Side-chain changes in an antibody against an HMA domain protein

A tyrosine on one helix of the target, an HMA domain-containing protein from Alphaproteobacteria, lay where the heavy and light chains of an antibody Fv met. Every statement about binding here was inferred from predicted structures, and nothing was measured.

Target sequence: MKHLLLAASLGLAPVALQADEAETRLHVTGLTCPSCSYIVGTTLKRVDTVEIAEFTEGEAEDGIYVLRYDEAVTDPEALIAAVTGVGYGAALAAGSGS

Starting design: VH: QVQLQESGPGLVKPSETLSLTCTVSGFSISSNSLHWVRQAPGKGLEWLGVIIDGRKTIYNTPFTSRLTISVDTSKNQFSLKLSSVTAADTAVYYCAREGNFAFDHWGQGTLVTVSS VL: EIVLTQSPDFQSVTPKEKVTITCRASQSVYNFLHWYQQKPDQSPKLLIKHATKLASGIPSRFSGSGSGTDFTLTINSLEAEDAATYYCQQDDGDIVTFGQGTKLEIK

Predicted complex (target, then binder):
């Protein structure tokens, strides 16, 4: 009389392949103008999947961008290339790219 | 010292092109990001667009077919043209400079009325 | 488009009171949320940048908090000169949007 057979299936199809957001801290230099950080920011947001989670001003015309992205689509090398391509310095910050 | 000042006609007829200029001093247009914002009477702020580093423009989606932002670096000016205006385009128009993602300097604003 | 919804639209306030104004984003804007004050017939003035950082020259009775989607501007011990309209703004280098504004008046 009662077997409630729900599809309590274990529709547990592996979803482990979908949560692959990476985070990189990028040290950017050459921010000599008030809008330089904005120019770098707009450039980074054009890289596919990239979001800027934080920008922190440095004391030496520099700053740290915390970037989140789909590592299946882009990587830190592409982030650096985007920034250097518009004339700014970029390197992985300490604790990035280990 | 950083200053921005809007100028242009205060009255524009419907269907014509609204044209404004922002004259800046204390900084170079070619190394900054400069924005246009408007405010209809009794209403809130509406972002129109930006010119970045004197070269790249981004326009707010509703304005992509009507809005042009351009620069004249020899005069340290940037300009707004809004075509095919209606009464809905009546507003105070501001130019602003962005610094570290926030608009830290604004012009005084200029009222443009669209009326026959 | 990222929609910013402020609350309340309008508030009548007494000097010396603590006032809070909220801004809710339709999706995360991380800490790229900024606050402006606009007095009648004046240009907007930057108060808070990046959700929590007081702009130069702004009195310490103003403070900001929040991240992601929920943000608050606080005025501790309101002064009469704080009667104005307040706007939140999101700006991370793409399309910029403003909240609809919160008007504060003195009772």
């Amino acid at each position: 009389m009662k077997h409630l057979l729900l599809a309590a299936s274990l529709g547990l199809a592996p979803v482990a392949l979908q949560a692959d957001e990476a985070e990189t801290r990028l040290h950017v230099t050459g921010l000599t103008c008030p809008s330089c950080s904005y120019i770098v920011g707009t450039t980074l947001k054009r890289v596919d999947t990239v979001e800027i989670a934080e920008f922190t001003e440095g004391e030496a015309e520099d700053g740290i961008y915390v970037l989140r992205y789909d590592e299946a689509v882009t990587d830190p090398e592409a982030l650096i290339a985007a920034v250097t391509g518009v004339g700014y310095g970029a390197a992985l910050a300490a604790g990035s790219g280990s | 010292q950083v200053q921005l000042q809007e100028s242009g006609p205060g009255l524009v007829k419907p269907s014509e092109t609204l044209s404004l200029t922002c004259t800046v001093s204390g900084f170079s247009i070619s190394s900054n990001s400069l924005h246009w914002v408007r405010q209809a009477p009794g209403k809130g702020l509406e972002w129109l667009g930006v010119i970045i580093d004197g070269r790249k423009t981004i326009y707010n989606t509703p304005f992509t077919s009507r809005l042009t932002i351009s620069v004249d670096t020899s005069k340290n000016q940037f300009s707004l043209k809004l075509s095919s205006v209606t009464a809905a385009d009546t507003a105070v128009y501001y130019c602003a400079r962005e610094g570290n993602f926030a608009f830290d300097h604004w012009g005084q604003g200029t009222l443009v009325t669209v009326s026959s | 488009e990222i929609v910013l919804t402020q609350s309340p639209d309008f508030q009548s306030v007494t000097p010396k009171e603590k006032v809070t104004i909220t801004c809710r984003a339709s999706q995360s804007v991380y800490n790229f949320l900024h606050w402006y004050q606009q007095k009648p017939d004046q240009s907007p003035k930057l108060l808070i940048k990046h959700a929590t950082k007081l702009a130069s020259g702004i009195p310490s009775r103003f403070s900001g908090s929040g991240s992601g989607t929920d943000f608050t501007l606080t005025i501790n011990s309101l002064e009469a000169e704080d009667a104005a309209t307040y706007y939140c703004q999101q700006d991370d280098g793409d399309i910029v949007t403003f909240g609809q504004g919160t008007k504060l008046e003195i009772k």

Binder residues carry H: for the heavy chain or L: for the light, and unprefixed residues belong to the target. Numbering runs sequentially along each chain, without an antibody scheme.

That tyrosine, Tyr38, was ringed by H:Ser33, H:His35, H:Ile52, H:Glu98, H:Phe101 and L:Asp91. The heavy chain also covered Pro34 and Ser35, where a loop entered the helix, while the light chain reached Lys45 and the strand from Glu51 to Phe55. Each step was made from and compared with the reference, meaning the best design up to that point.

The first step, H:G99Q, put a side chain on a CDR-H3 glycine that grazed Pro34. The design ranked lower than the start. Its pose was too uncertain to read contacts from, but glutamine may have crowded the loop or disfavored a backbone shape that glycine adopts easily.

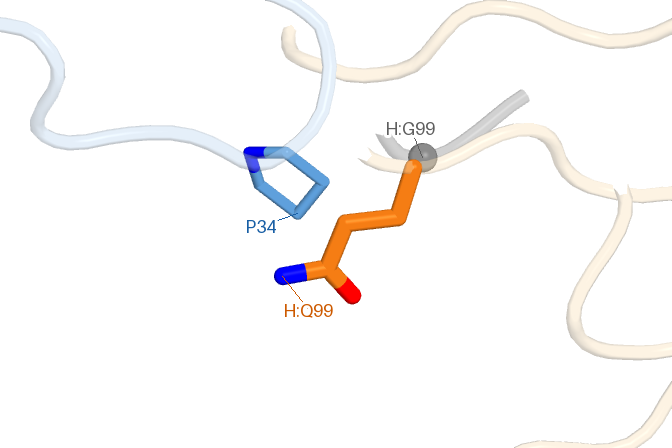
H:G99Q is shown beside Pro34, with the old residue in gray, the new one in orange and the target in blue. Throughout, dashed lines are the polar contacts of just the one model drawn; the text follows the consensus of the predictions, so the two can differ.

L:N31K placed a lysine in CDR-L1, where asparagine had brushed Ala53 and Glu54 on the strand. Predicted binding was greatly reduced, and no reliable pose emerged. Lysine could in principle pair with Glu54, but a nearby opposite charge does not ensure the geometry for a salt bridge.

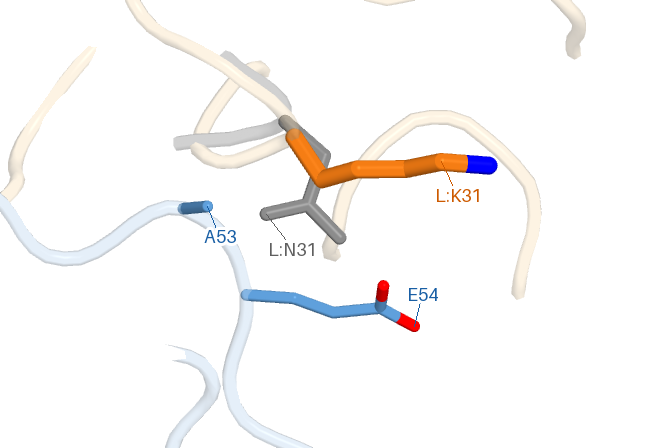
L:N31K is shown with Ala53 and Glu54.

In CDR-H3, H:E98F replaced a glutamate that lay against Tyr38 and hydrogen-bonded to Ser35 through both backbone and side chain. This ranked far worse. The binder could not be placed with confidence, perhaps because a rigid phenyl ring did not fit beside Tyr38.

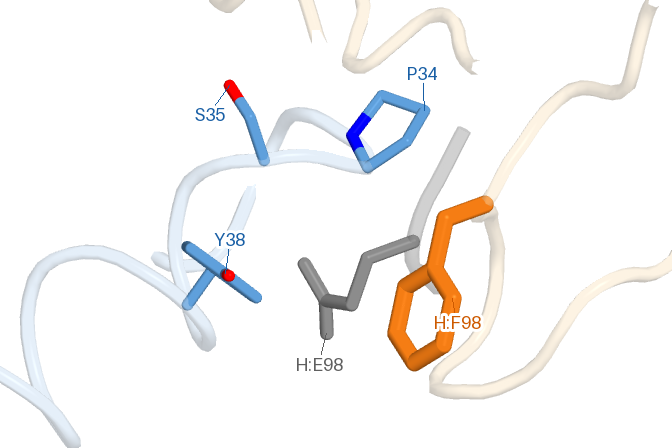
H:E98F appears with Pro34, Ser35 and Tyr38.

H:F101L changed the CDR-H3 phenylalanine that spanned Ser37 and Tyr38 on the helix and Phe55 on the strand. The ranking fell sharply, and the complex had no dependable arrangement. Leucine is also hydrophobic, so the ring's size and flat face probably mattered between these aromatic neighbors.

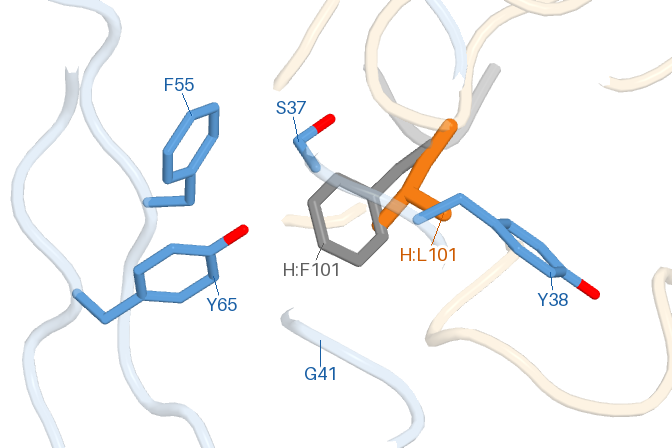
H:F101L is shown among Ser37, Tyr38, Gly41, Phe55 and Tyr65.

H:F101V tried a short, branched side chain in place of the same ring against Ser37, Tyr38 and Phe55. It too ranked far lower, with an uncertain pose. Valine probably lacked the reach to connect helix and strand.

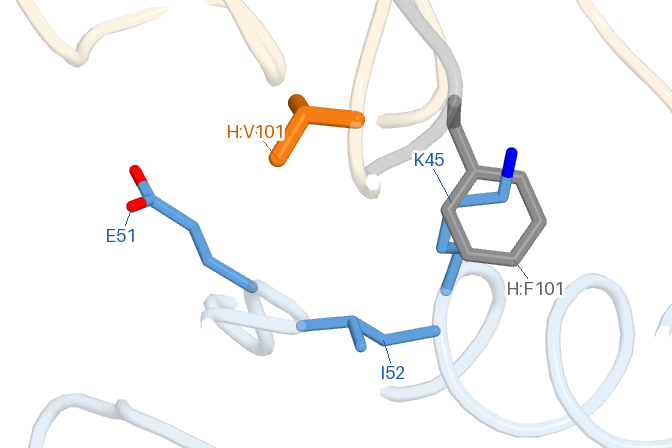
H:F101V is shown with Lys45, Glu51 and Ile52, the old binder overlaid on the new pose.

With H:F101P, proline took the place of that phenylalanine beside Ser37, Tyr38 and Phe55. Predicted binding was again much reduced, leaving no trustworthy contacts. Proline restricts the backbone, but the simplest explanation covering all three replacements was loss of the aromatic ring.

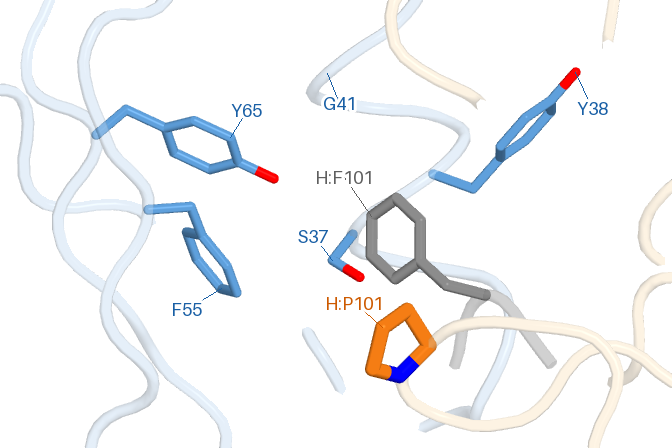
H:F101P appears among Ser37, Tyr38, Gly41, Phe55 and Tyr65.

H:S31R lengthened a CDR-H1 residue that was in slight contact with Cys33 and Ser35. The design ranked higher and became the reference. Arginine kept those light contacts and also skimmed Thr32 and Ile39, while H:Phe101 gained packing against Gly41. The benefit may have come from wider coverage of the site's edge or a small adjustment in how the binder sat.

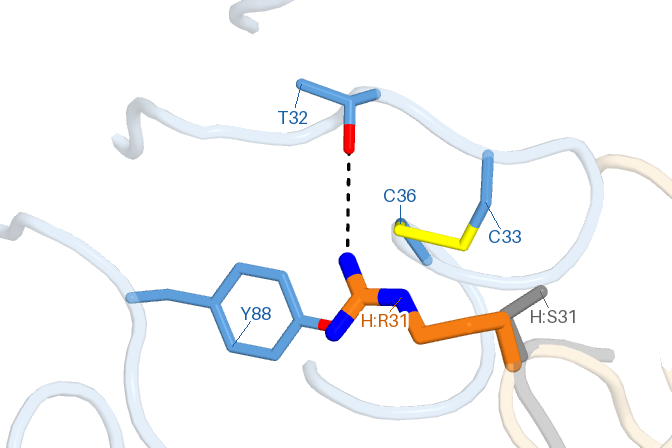
H:S31R is shown with Thr32, Cys33, Cys36 and Tyr88.

In CDR-H2, H:I58R replaced an isoleucine that just reached Arg46. This ranked far below the new reference, and its placement was unreliable. H:Lys56 already lay close to Arg46, so another positive charge there probably added repulsion.

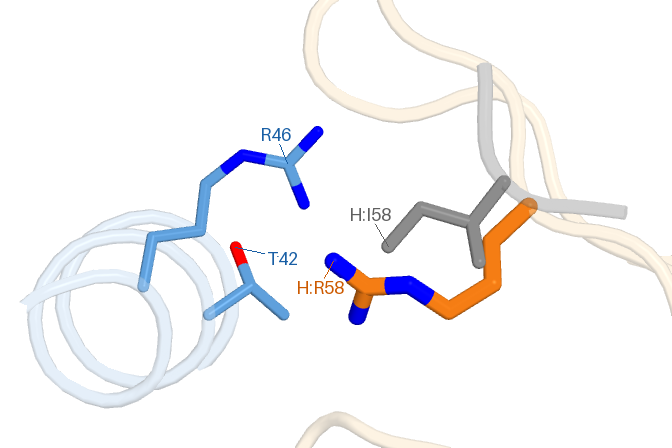
H:I58R is shown near Thr42 and Arg46.

H:R31V exchanged the arginine skimming Thr32, Cys33, Ser35 and Ile39 for valine. A large reduction in predicted binding followed, with no well-defined pose. Serine and arginine had both supported a defined complex, which suggested that this edge suited a polar residue better than a branched hydrophobic one. Arginine stayed.

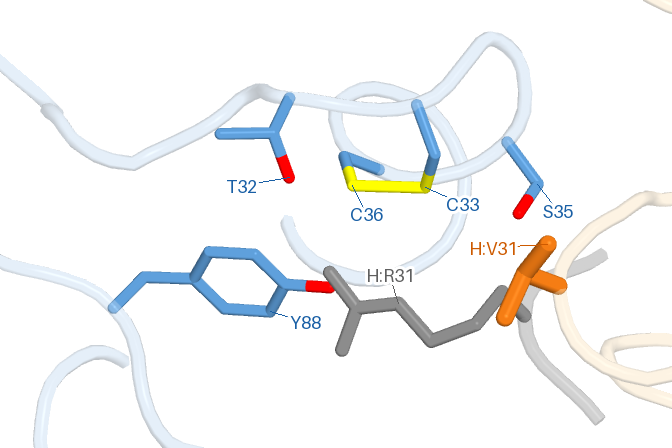
H:R31V appears with Thr32, Cys33, Ser35, Cys36 and Tyr88.

L:D91S shortened the CDR-L3 aspartate that rested against Tyr38 and hydrogen-bonded to it. The variant ranked much worse and could not be positioned reliably. A carboxylate is a good acceptor for a tyrosine hydroxyl, and serine was probably too short to take over that role.

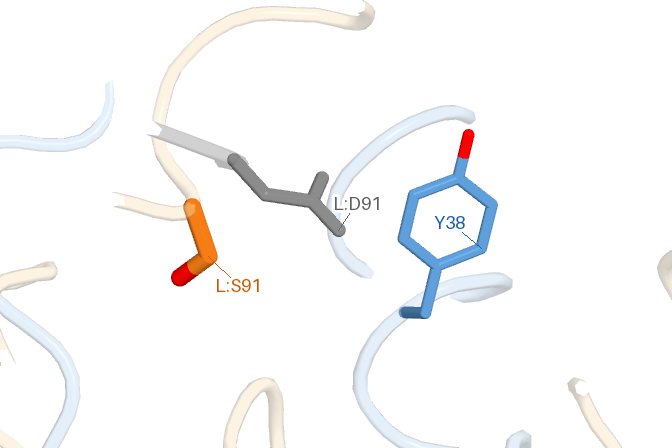
L:D91S is shown beside Tyr38.

H:E98F was then made on the reference carrying H:Arg31, where the glutamate still met Tyr38 but bonded to Ser35 only through the backbone. Once more the design ranked far lower, without a credible pose. This time there had been no side-chain bond to Ser35 to lose, which strengthened the case that the ring itself fitted poorly.

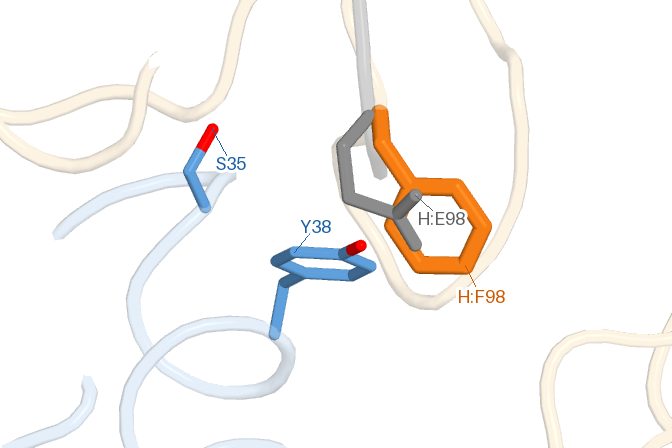
H:E98F is shown with Ser35 and Tyr38.

L:V96L added one carbon to a CDR-L3 side chain at the fringe of Tyr38. Predicted binding was strongly reduced. No dependable structure resulted, and the faint original contact did not explain so large an effect. Leucine may have disturbed packing between the two antibody chains.

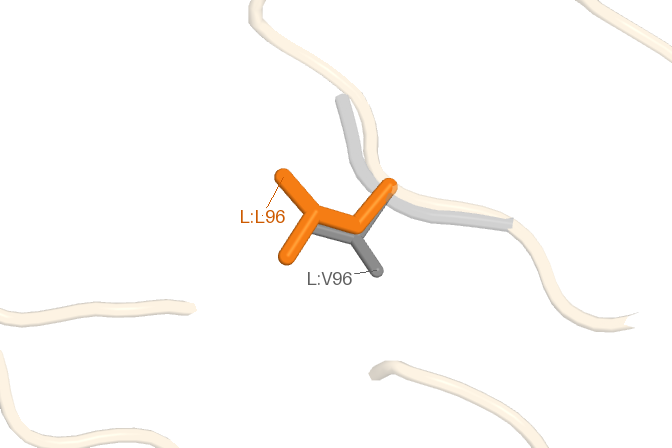
L:V96L is shown with the old binder overlaid on the new pose and no target residue near enough to draw.

H:S33E introduced glutamate at a CDR-H1 serine that lay against Tyr38 and made a backbone hydrogen bond to Ser35. It ranked far worse, and the binding geometry was left in doubt. A longer, charged side chain probably found neither room nor a compensating partner so near the helix.

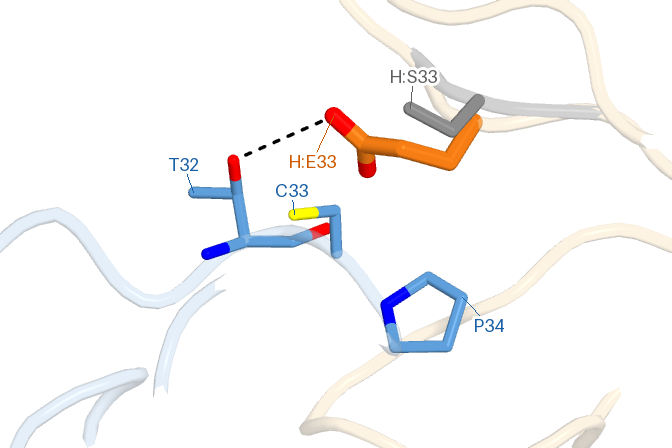
H:S33E appears with Thr32, Cys33 and Pro34, the old binder superimposed on the new pose.

H:E98I put isoleucine in place of the glutamate that touched Tyr38 and held Ser35 by a backbone bond. Predicted binding improved, and the change joined H:S31R in the reference. Both contacts survived, while H:Asn32 gained a hydrogen bond to the backbone of Ser35 and H:Ile52 lost its packing against Tyr38. Isoleucine plausibly offered the tyrosine a nonpolar surface without the cost of burying a charge or the bulk of phenylalanine. One unfavorable hydrophobic substitution had thus been a poor guide to another.

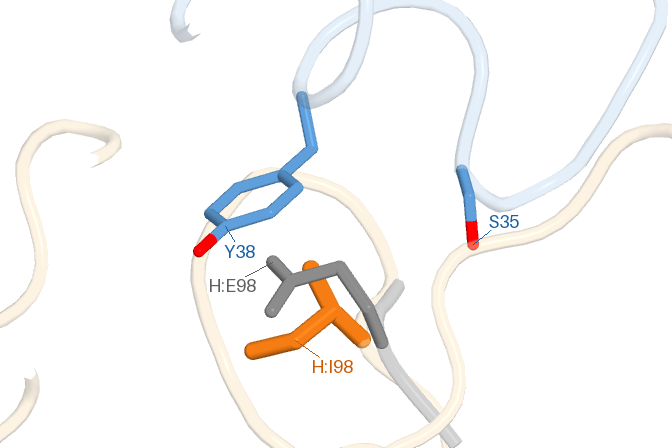
H:E98I is shown with Ser35 and Tyr38.

L:F32S removed a CDR-L1 ring that covered Ile52, Glu54 and Phe55. The design ranked lower. Serine made no consistent contact with the target, although L:Asn31 now lay against Glu54 and L:Asp91 gained a backbone hydrogen bond to Lys45. On the heavy chain, H:Asn32 lost its bond to the Ser35 backbone, H:Asp53 left Ile39, and H:Phe101 left Gly41. The ring therefore seemed to help seat the whole binder as well as cover the strand.

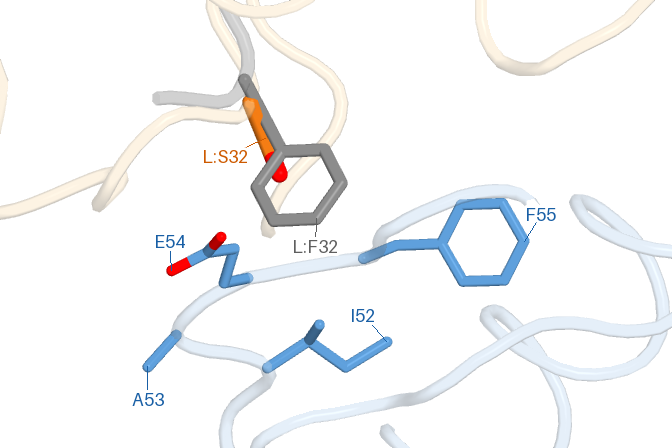
L:F32S appears alongside Ile52, Ala53, Glu54 and Phe55.

L:N31R brought arginine to the position where asparagine lightly met Ala53 and Glu54. Predicted binding was reduced. Arginine only grazed Ala53 and formed no salt bridge with Glu54. Taken with the earlier lysine, this suggested that long, positive side chains were poorly placed here to use the neighboring acid.

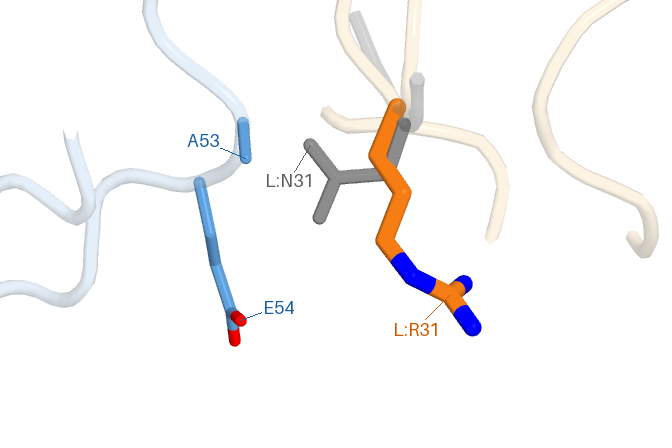
L:N31R is shown with Ala53 and Glu54.

H:G99L substituted leucine for the glycine in glancing contact with Pro34. It ranked worse than the reference. Leucine did settle against Pro34, as did H:Asn32, and H:Arg31 gained backbone hydrogen bonding to Ser35. However, H:Asn32 lost its hydrogen bonds and packing with Ser35. As the glutamine variant had also suggested, a side chain here probably upset an arrangement that glycine allowed, at a cost the new contacts did not repay.

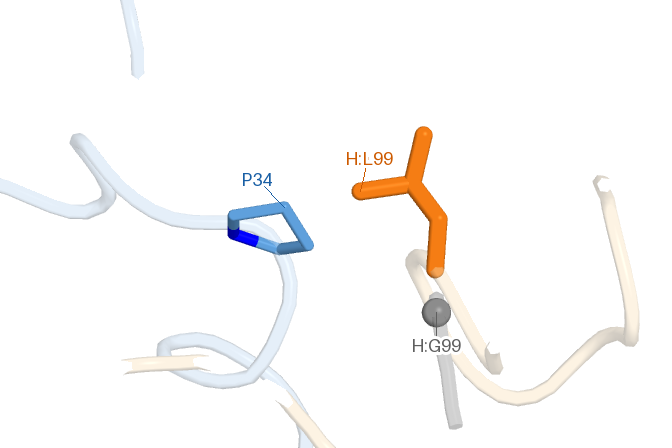
H:G99L is shown beside Pro34.

H:S33A removed the hydroxyl from the serine that touched Tyr38 and bonded to Ser35 through the backbone. This design ranked higher and became the reference. Alanine made the same contacts, so these alone did not explain the gain. Given the result with glutamate, a small nonpolar group may simply have suited the space beside Tyr38.

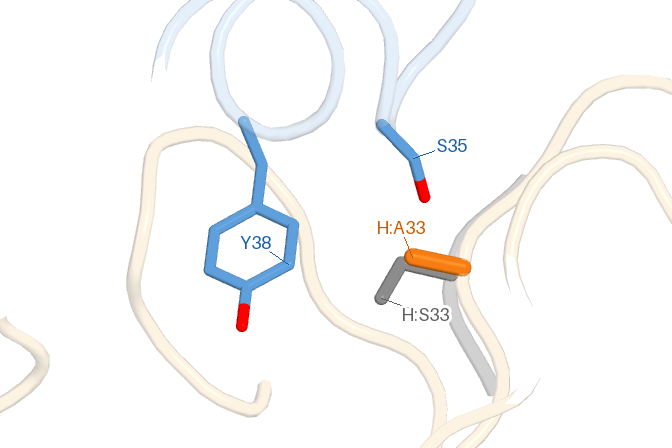
H:S33A is shown with Ser35 and Tyr38.

The best design overall was H:S31R + H:S33A + H:E98I, with the light chain unchanged. It ranked far higher than the start, although its predicted interface was only moderately confident.

Final design: VH: QVQLQESGPGLVKPSETLSLTCTVSGFSISRNALHWVRQAPGKGLEWLGVIIDGRKTIYNTPFTSRLTISVDTSKNQFSLKLSSVTAADTAVYYCARIGNFAFDHWGQGTLVTVSS VL: EIVLTQSPDFQSVTPKEKVTITCRASQSVYNFLHWYQQKPDQSPKLLIKHATKLASGIPSRFSGSGSGTDFTLTINSLEAEDAATYYCQQDDGDIVTFGQGTKLEIK

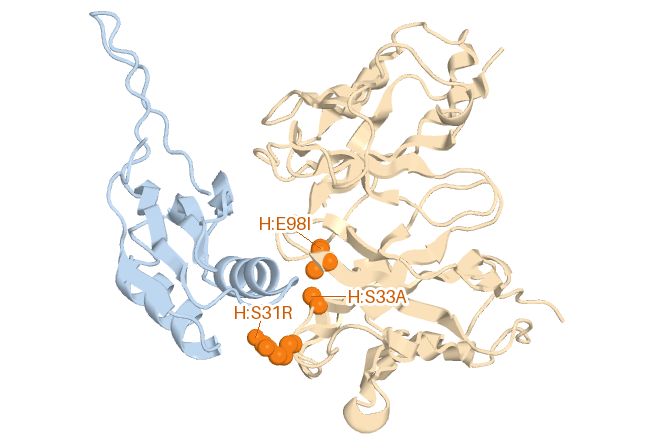
The whole final complex is shown with the target in pale blue, the binder in pale orange and the side chains that differ from the start as orange spheres.

Taken together, the predictions favored a close-fitting enclosure for Tyr38. That meant a small alanine at H:33, an aliphatic isoleucine at H:98, a hydrogen-bonding aspartate at L:91, and a phenylalanine at H:101 reaching from the helix to Phe55. Ser35 was held by H:Asn32 and by backbone bonds from H:33 and H:98, which persisted when those side chains became alanine and isoleucine. Toward the edges, the preferred residues were a long, polar arginine at H:31, lying against Cys33 in the final model, and an aromatic ring at L:32 over the strand. H:His35, H:Ile52, H:Arg97, H:Asn100, L:Tyr30 and L:Asp92 also lined the interface, but no step tested them.

The predictions disfavored adding a side chain at H:Gly99, enlarging L:Val96, or placing glutamate at H:33, phenylalanine at H:98 or valine at H:31. They also weighed against shortening L:Asp91, removing the ring at H:101 or L:32, and adding positive charge at L:31 or at H:58 near Arg46. Predicted binding was best when those rings and the hydrogen bond to Tyr38 were kept, and H:33 and H:98 were nonpolar and sized to fit.